A binder for this site on the bacterial large ribosomal subunit protein uL18 had to cover a chemically mixed surface. Exposed strands offered tyrosine rings and aliphatic side chains, but the surrounding loops carried serines, bare backbone groups and charges of both signs. Burying the former risked depriving the latter of water without supplying new partners.

Target sequence: MKLKNRSSAKVTKRLKNKARIRKKVDGSAERPRLAVYRSGRHVYAQIIDDSTGKTLVSFSTLQGDIKAKNIDSAKKVGAELAKLALSKNIKNVVFDRSGYVFHGRVKAVADGAREAGLSF

Starting minibinder, 77 residues: SRKRAVLTAYMIVAFELAEDGEEVSAESIREFGEEYWERNGKQFLRPGDEDEPVSEAELDELAKTALRLYRGFLAAQ

This is the structural model for those sequences.
Amino acid sequence: MKLKNRSSAKVTKRLKNKARIRKKVDGSAERPRLAVYRSGRHVYAQIIDDSTGKTLVSFSTLQGDIKAKNIDSAKKVGAELAKLALSKNIKNVVFDRSGYVFHGRVKAVADGAREAGLSF
Amino acid sequence: SRKRAVLTAYMIVAFELAEDGEEVSAESIREFGEEYWERNGKQFLRPGDEDEPVSEAELDELAKTALRLYRGFLAAQ
């Protein structure tokens, strides 16, 4: 049985940025969303057209025969994902931190993608 | 939002199930995702997210969304 959230806590804090970001990303195939996820063993990234719900490109440390779980490996994932995106004429994206703080491996994915030619 | 944080957790679970050679389905994501969330979900919450209620029906829909995105990840390879 799941514990209920307490109703006495205010739920009035709605971040305008969250709503604005969803609105911008949801409305455009021209700026698809680059999302990043970290398991205990691997880093996964995909570029998603939110208007159709389809993933346009994807890459991960599992695919790249990349065993190390570190900053350099995450950066390689970003770079390879960007190369795949560019091959499909996708240059402009919105980076989605997926709820993570922007540092470490998540930041490394973004850095690698930018260095390889994605704009965001 | 709490829904985005839950979706992140469910995506992680989908990928971890696949890494372990287990079935990746809406049911398995929902089941193991709830367990994962109880242990680890706090790290994905931002200030103010923890007070947002999420119904059981919404959790089921998030599991279906995670499955769709996971399958999209595979198909795009």

None of these binders was made or assayed, and all structures and outcomes were computed.

In the starting model, the binder's helix 1 laid M11 and F15 against target Y37, with R4 making a salt bridge at one end and E19 and D20 at the other. From helix 2, binder F44 rested on target Y100. Helix 3 brought binder L69, F73 and A76 onto the target's strands. Every substitution below refers to the binder, and each variant was built from, and compared with, the best design so far.

The first variant, I12V, G41A and F44Y, scored far below the starting design. Binder I12 had only grazed target R38, S39 and Y100, G41 had no lasting contact, and F44 had lain against target Y100. The variant had no reliable binding pose, and the old contacts did not explain why such modest changes cost so much.

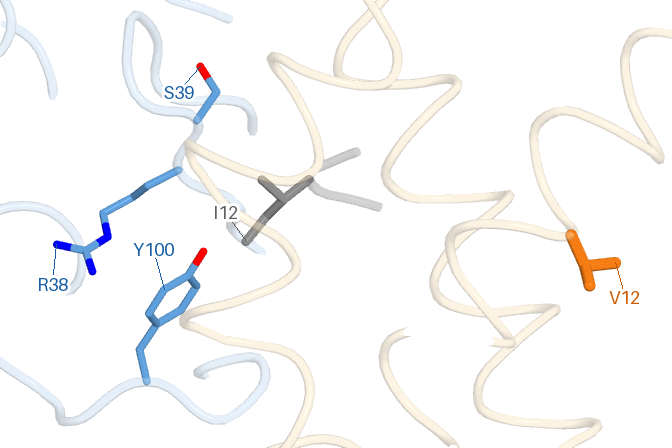
I12V overlaid on the earlier pose near target R38, S39 and Y100, with the old side chain gray, the new one orange and target residues blue. Dashes in these pictures mark polar contacts in a single prediction; only those that persist from model to model count as bonds in the text.

M11L, E19L and F73V together underperformed badly in silico, leaving no dependable pose. Leucine could not reproduce the hydrogen bonds from binder E19 to target S39 and Y44, or its salt bridge to R41. Valine was probably too short to cover target Y44, A45, Q46, S58 and F59 as F73 had, and the packing of M11 on target Y37 may also have suffered.

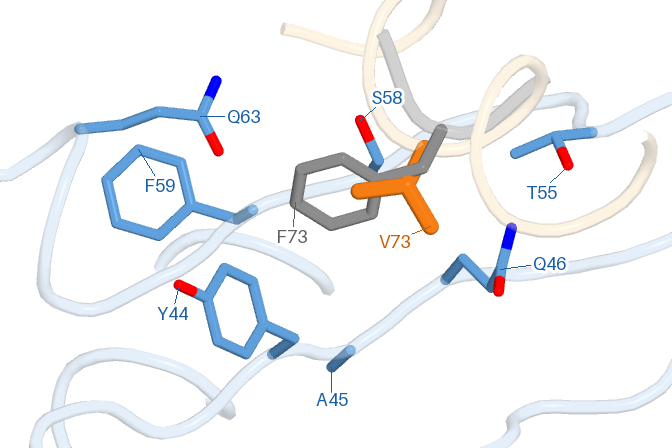
F73V overlaid on the earlier pose, with target Y44, Q46, S58 and F59.

With V6I, R46D and A76Q, the design was expected to be a much weaker binder, and its placement became uncertain. Binder V6 had no steady contact, and reversing the charge of R46 should have eased repulsion from target R97. A76, however, had fitted against target T55 and V57, where a longer, polar glutamine may have been hard to accommodate.

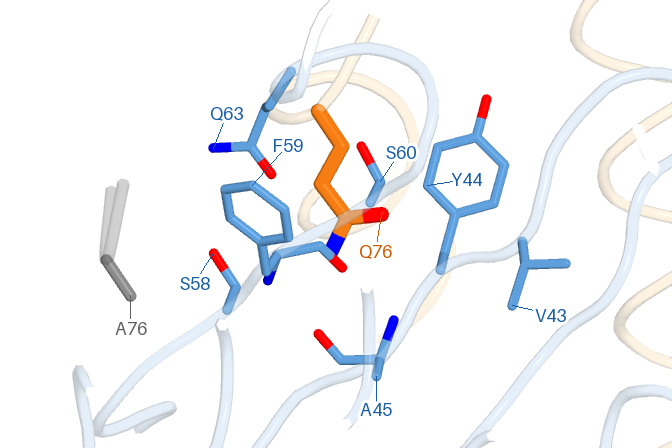
A76Q overlaid on the earlier pose, with target S58, F59 and Q63.

I12V, E35R and F44Y outperformed the starting design in silico, and all were carried forward in the new best design so far. In a shifted pose, binder V12 settled against target R38, and the tyrosine at position 44 covered target G99 as well as Y100. Binder R4 added a salt bridge to target D26, while E19 lost its packing on R41. R35, like the glutamate before it, made no steady contact. The first variant had also contained I12V and F44Y, so their effect evidently depended on the accompanying substitution.

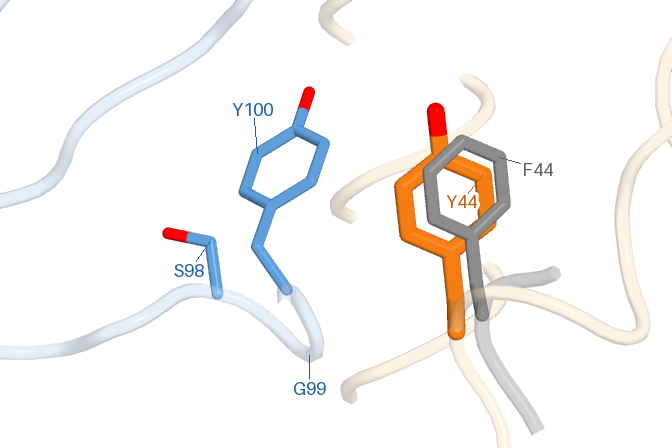
F44Y beside target S98, G99 and Y100.

The combination R4K, E19Q and L69S scored far below this new design and could not be placed with confidence. Lysine kept the charge of binder R4 but lacked the broad guanidinium group that had paired with target D26 and D96. Glutamine neutralized E19 near a basic loop, and serine gave up the nonpolar bulk that L69 had set against target I48. Any of these could have contributed.

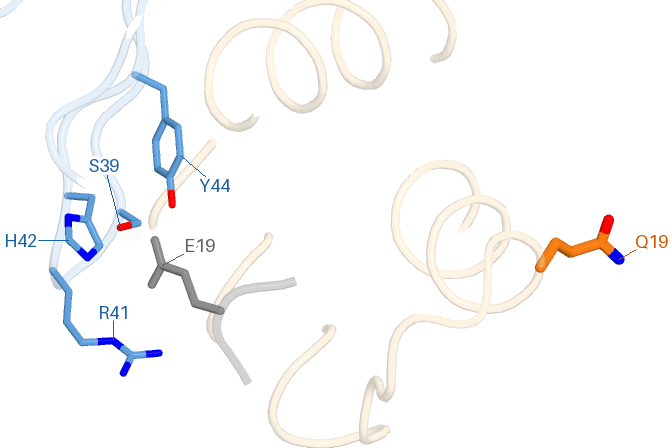
E19Q overlaid on the earlier pose, with target S39, R41, H42 and Y44.

A much weaker binder was also expected from R4I, F15R and E19K, which yielded no trustworthy pose. Isoleucine could form no salt bridges, and arginine put a charge where binder F15 had packed on target Y37 and Y44. Lysine at position 19 would probably have been repelled by target R41.

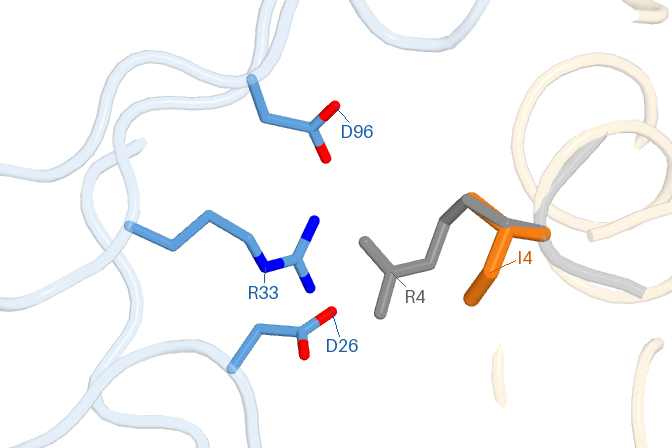
R4I overlaid on the earlier pose, with target D26, R33 and D96.

D20E, L69V and F73L underperformed by a wide margin in silico. Binder D20 by now only brushed target R41, so the likelier cause lay in helix 3. Shrinking L69 and F73 at once preserved their hydrophobicity but may have left gaps over target I48 and the neighboring strands. No reliable pose was available to check this.

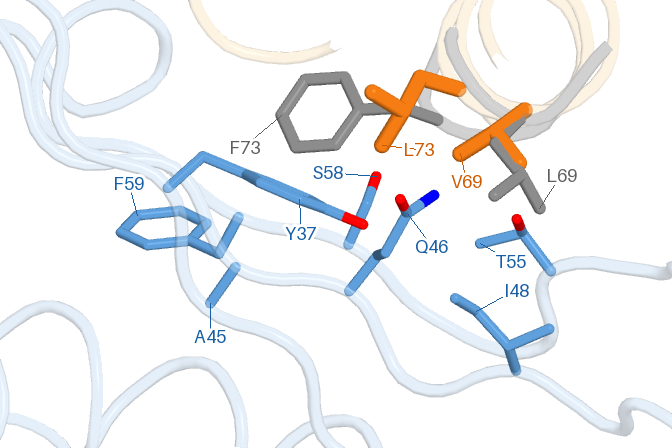
F73L and L69V overlaid on the earlier pose, with target Q46, I48, S58 and F59.

The variant carrying E19R, R68L and Q77H scored far below the best design so far and lacked a settled pose. Each substitution altered a hydrogen-bonding residue: binder E19 had bonded to target S39 and Y44, R68 to the backbone of G53, and Q77 to Q63. Arginine also brought positive charge toward target R41.

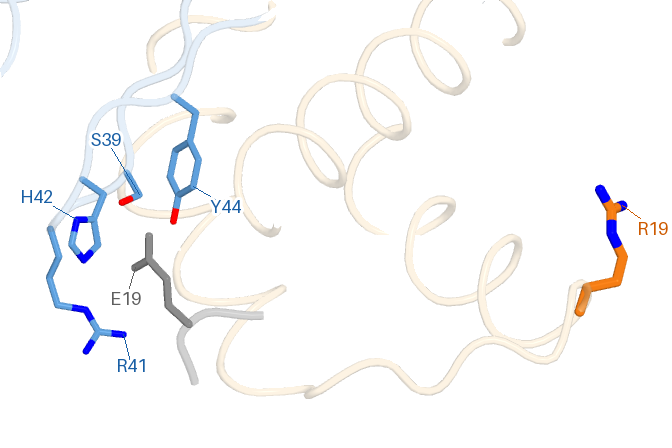
E19R overlaid on the earlier pose, with target S39, R41, H42 and Y44.

T8N, E19I and R68Q gave a design expected to be a weaker binder. In a shifted pose, binder N8 kept the hydrogen bond to the backbone of target S98 but packed on Y37 instead of S98 and Y100, and Q68 still bonded to target G53. I19 leaned on target R41, forfeiting the bonds to S39 and Y44. Binder E16 exchanged its bond to target G40 for one to S39 and a salt bridge to R41, perhaps partly standing in for the missing carboxylate.

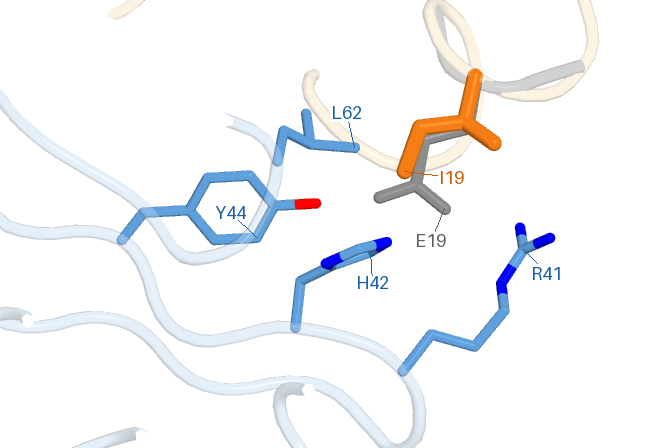
E19I near target R41, H42 and Y44, with the old binder overlaid on the new pose.

Y44N, R68L and F73M underperformed severely in silico, with no credible pose. The binder lost the ring that had covered target G99 and Y100, the ring that had lain across the strands, and the side chain that had bonded to target G53. Flexible methionine may have been a poor substitute for flat, rigid phenylalanine.

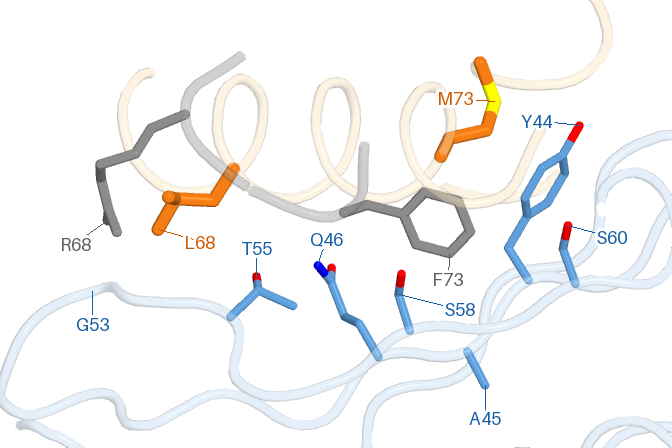
F73M and R68L overlaid on the earlier pose, with target Y44, Q46, G53 and S58.

The score for R4Q, F15H and E19Q also fell far below that of the best design so far, and the pose was undetermined. The glutamines could still hydrogen-bond, but both of the original charges were gone. Histidine offered target Y37 and Y44 a smaller, more polar ring than binder F15 had, which plausibly weakened the packing.

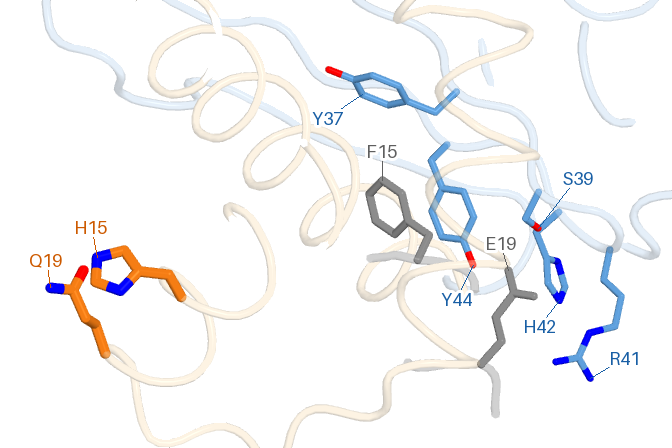
F15H and E19Q overlaid on the earlier pose, with target Y37, S39, R41 and Y44.

R4V, M11L and D20G underperformed in silico. Binder L11 still packed on target Y37, but V4 and G20 made no lasting contact. As the pose shifted, the backbone of binder L69 lost its hydrogen bond to target Q46. Losing the salt bridges to target D26 and D96 probably outweighed any relief from separating binder R4 and the like-charged target R33.

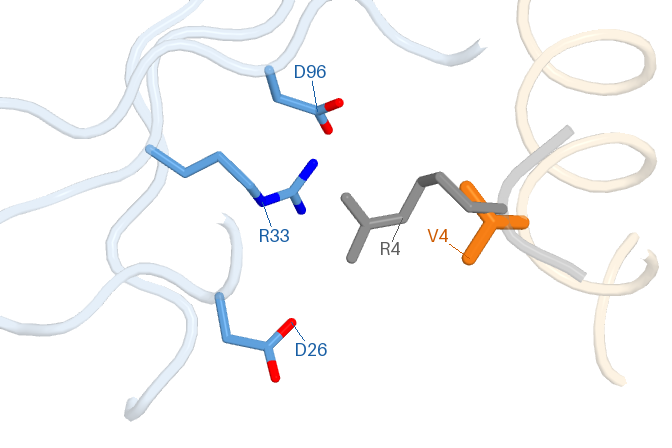
R4V near target D26, R33 and D96.

V12A, E16R and E19D were expected to produce a far weaker binder, and no reliable pose emerged. Alanine offered less surface to target R38, while arginine reversed the charge of binder E16, which had lain on target S39 and bonded to the backbone of G40. Aspartate kept the charge at position 19 but may have been too short to reach target S39 and Y44.

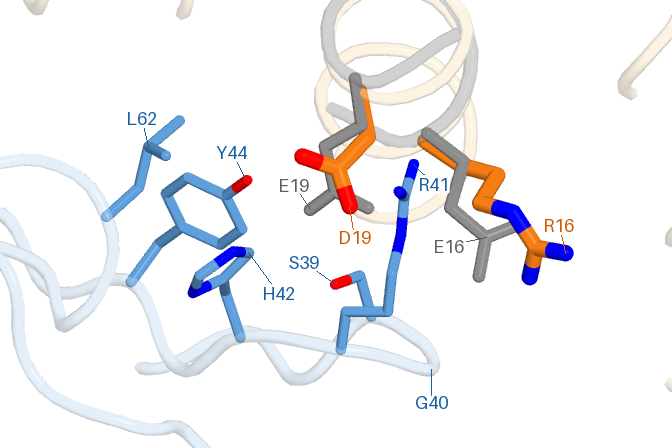
E19D and E16R overlaid on the earlier pose, with target S39, G40, R41 and Y44.

F15N, E19V and L69F scored far below the best design so far, again without a well-defined pose. The first two stripped away both the binder's ring and its carboxylate beside target Y44. The third enlarged the side chain facing target I48, where it may have been crowded.

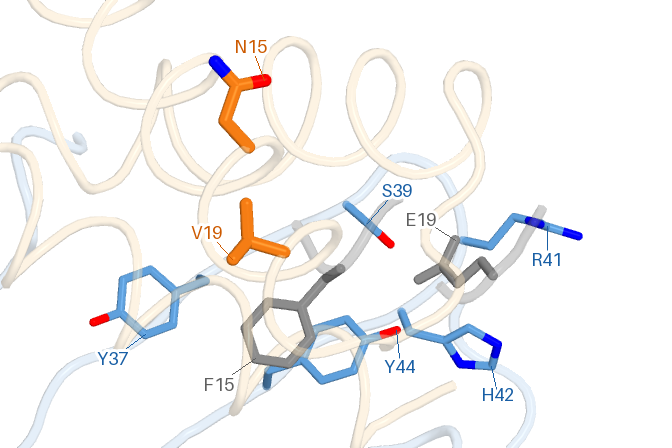
F15N and E19V overlaid on the earlier pose, with target Y37, S39 and Y44.

The variant with K3R, F32R and E38A outperformed the best design so far in silico and replaced it, carrying all three substitutions forward. None of these positions touched the target steadily before or after, and the only gain was packing of binder R4 on target S98. The contacts therefore explained little, and an indirect effect on the binder's fold or surface charge was only a possibility.

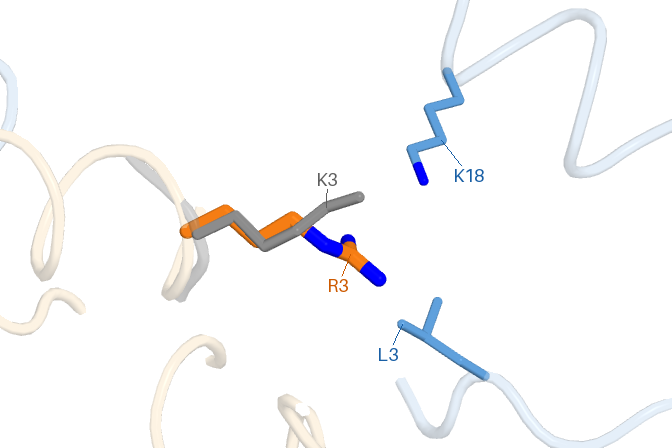
K3R, shown with target L3 and K18.

Against that design, V12Y, E16F and F73L underperformed heavily in silico. Binder Y12 added packing on target Y37 and a hydrogen bond to the backbone of R38, but F16 lost the bond to G40. L73 kept its backbone bond to target S58 while packing only on Y44 and Q46. The pose shifted, and binder R4 lost its packing on target S98, as did binder T8 and Y44 on target Y100. A local gain had apparently come with a poorer fit overall.

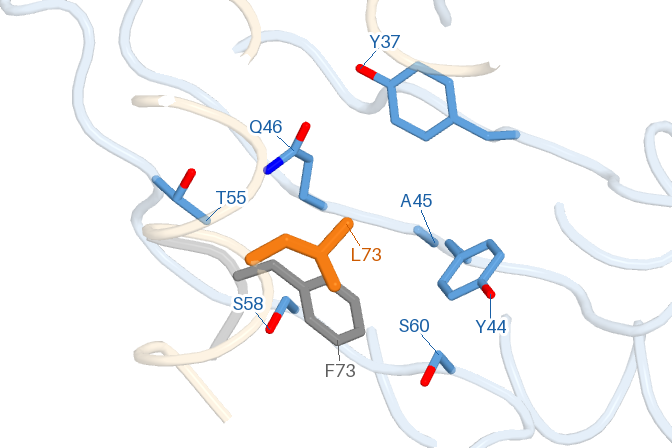
F73L with target Y44, A45, Q46 and S58.

E22L, G41P and Q43E scored below the best design so far. Binder E43 formed a salt bridge with target R38, which glutamine had only skimmed, and positions 22 and 41 stayed out of steady contact. The contacts did not account for the decline, although proline, which lacks a backbone amide hydrogen, may have disturbed helix 2.

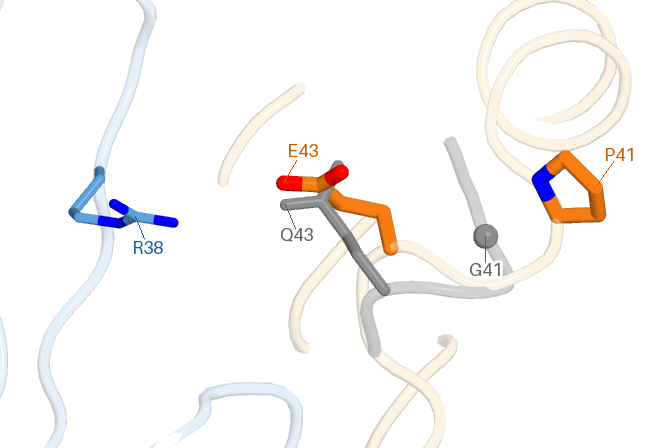
Q43E and G41P, shown with target R38.

A weaker binder was expected from F15I, E52F and Q77M. Binder I15 still packed on target Y37 and Y44, and F52 made no steady contact. M77 kept the packing on target Q63 but traded the hydrogen bond there for a backbone bond to S58. Binder R4 gained packing on target D96, and T8 and V12 on Y37. However, binder E16 lost its contacts with target S39 and G40, and E19 its packing on H42, suggesting a looser hold on that loop.

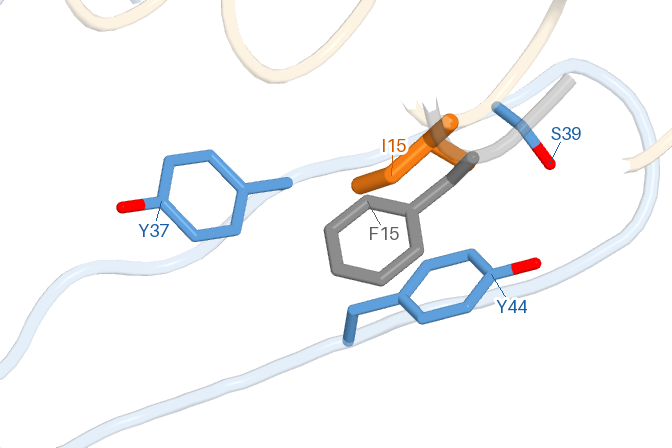
F15I with target Y37, S39 and Y44.

The best design overall thus carried K3R, I12V, F32R, E35R, E38A and F44Y. It scored far above the starting design, and its interface was predicted with confidence.

Final sequence: SRRRAVLTAYMVVAFELAEDGEEVSAESIRERGERYWARNGKQYLRPGDEDEPVSEAELDELAKTALRLYRGFLAAQ

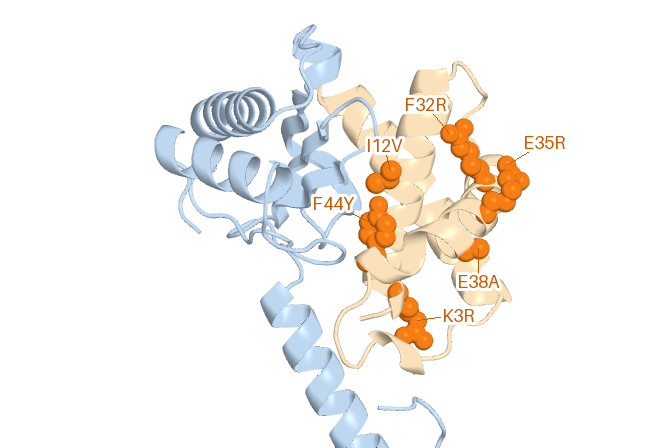
The final complex, with the target pale blue, the binder pale orange and side chains that differ from the start as orange spheres.

Because substitutions always came in groups, the preferences of individual positions remained inferences. The predictions favored a nonpolar center, with binder F15 on target Y37 and Y44, methionine or possibly leucine at position 11, and a compact V12 against target R38. On the strands they favored the broad ring of F73, a medium-sized L69 on target I48, and a small A76 against target T55 and V57. An aromatic residue at binder position 44, tyrosine in the best design, covered target G99 and Y100, with T8 alongside.

Around this center, the predictions favored matched polar groups: binder R4 for target D26 and D96, glutamates at 16 and 19 for the loop from target S39 to H42, and Q77 for target Q63. They disfavored variants that replaced R4 or E19, put positive charge near target R41, or gave up the phenylalanine at 15 or 73, even when a new hydrogen bond appeared elsewhere.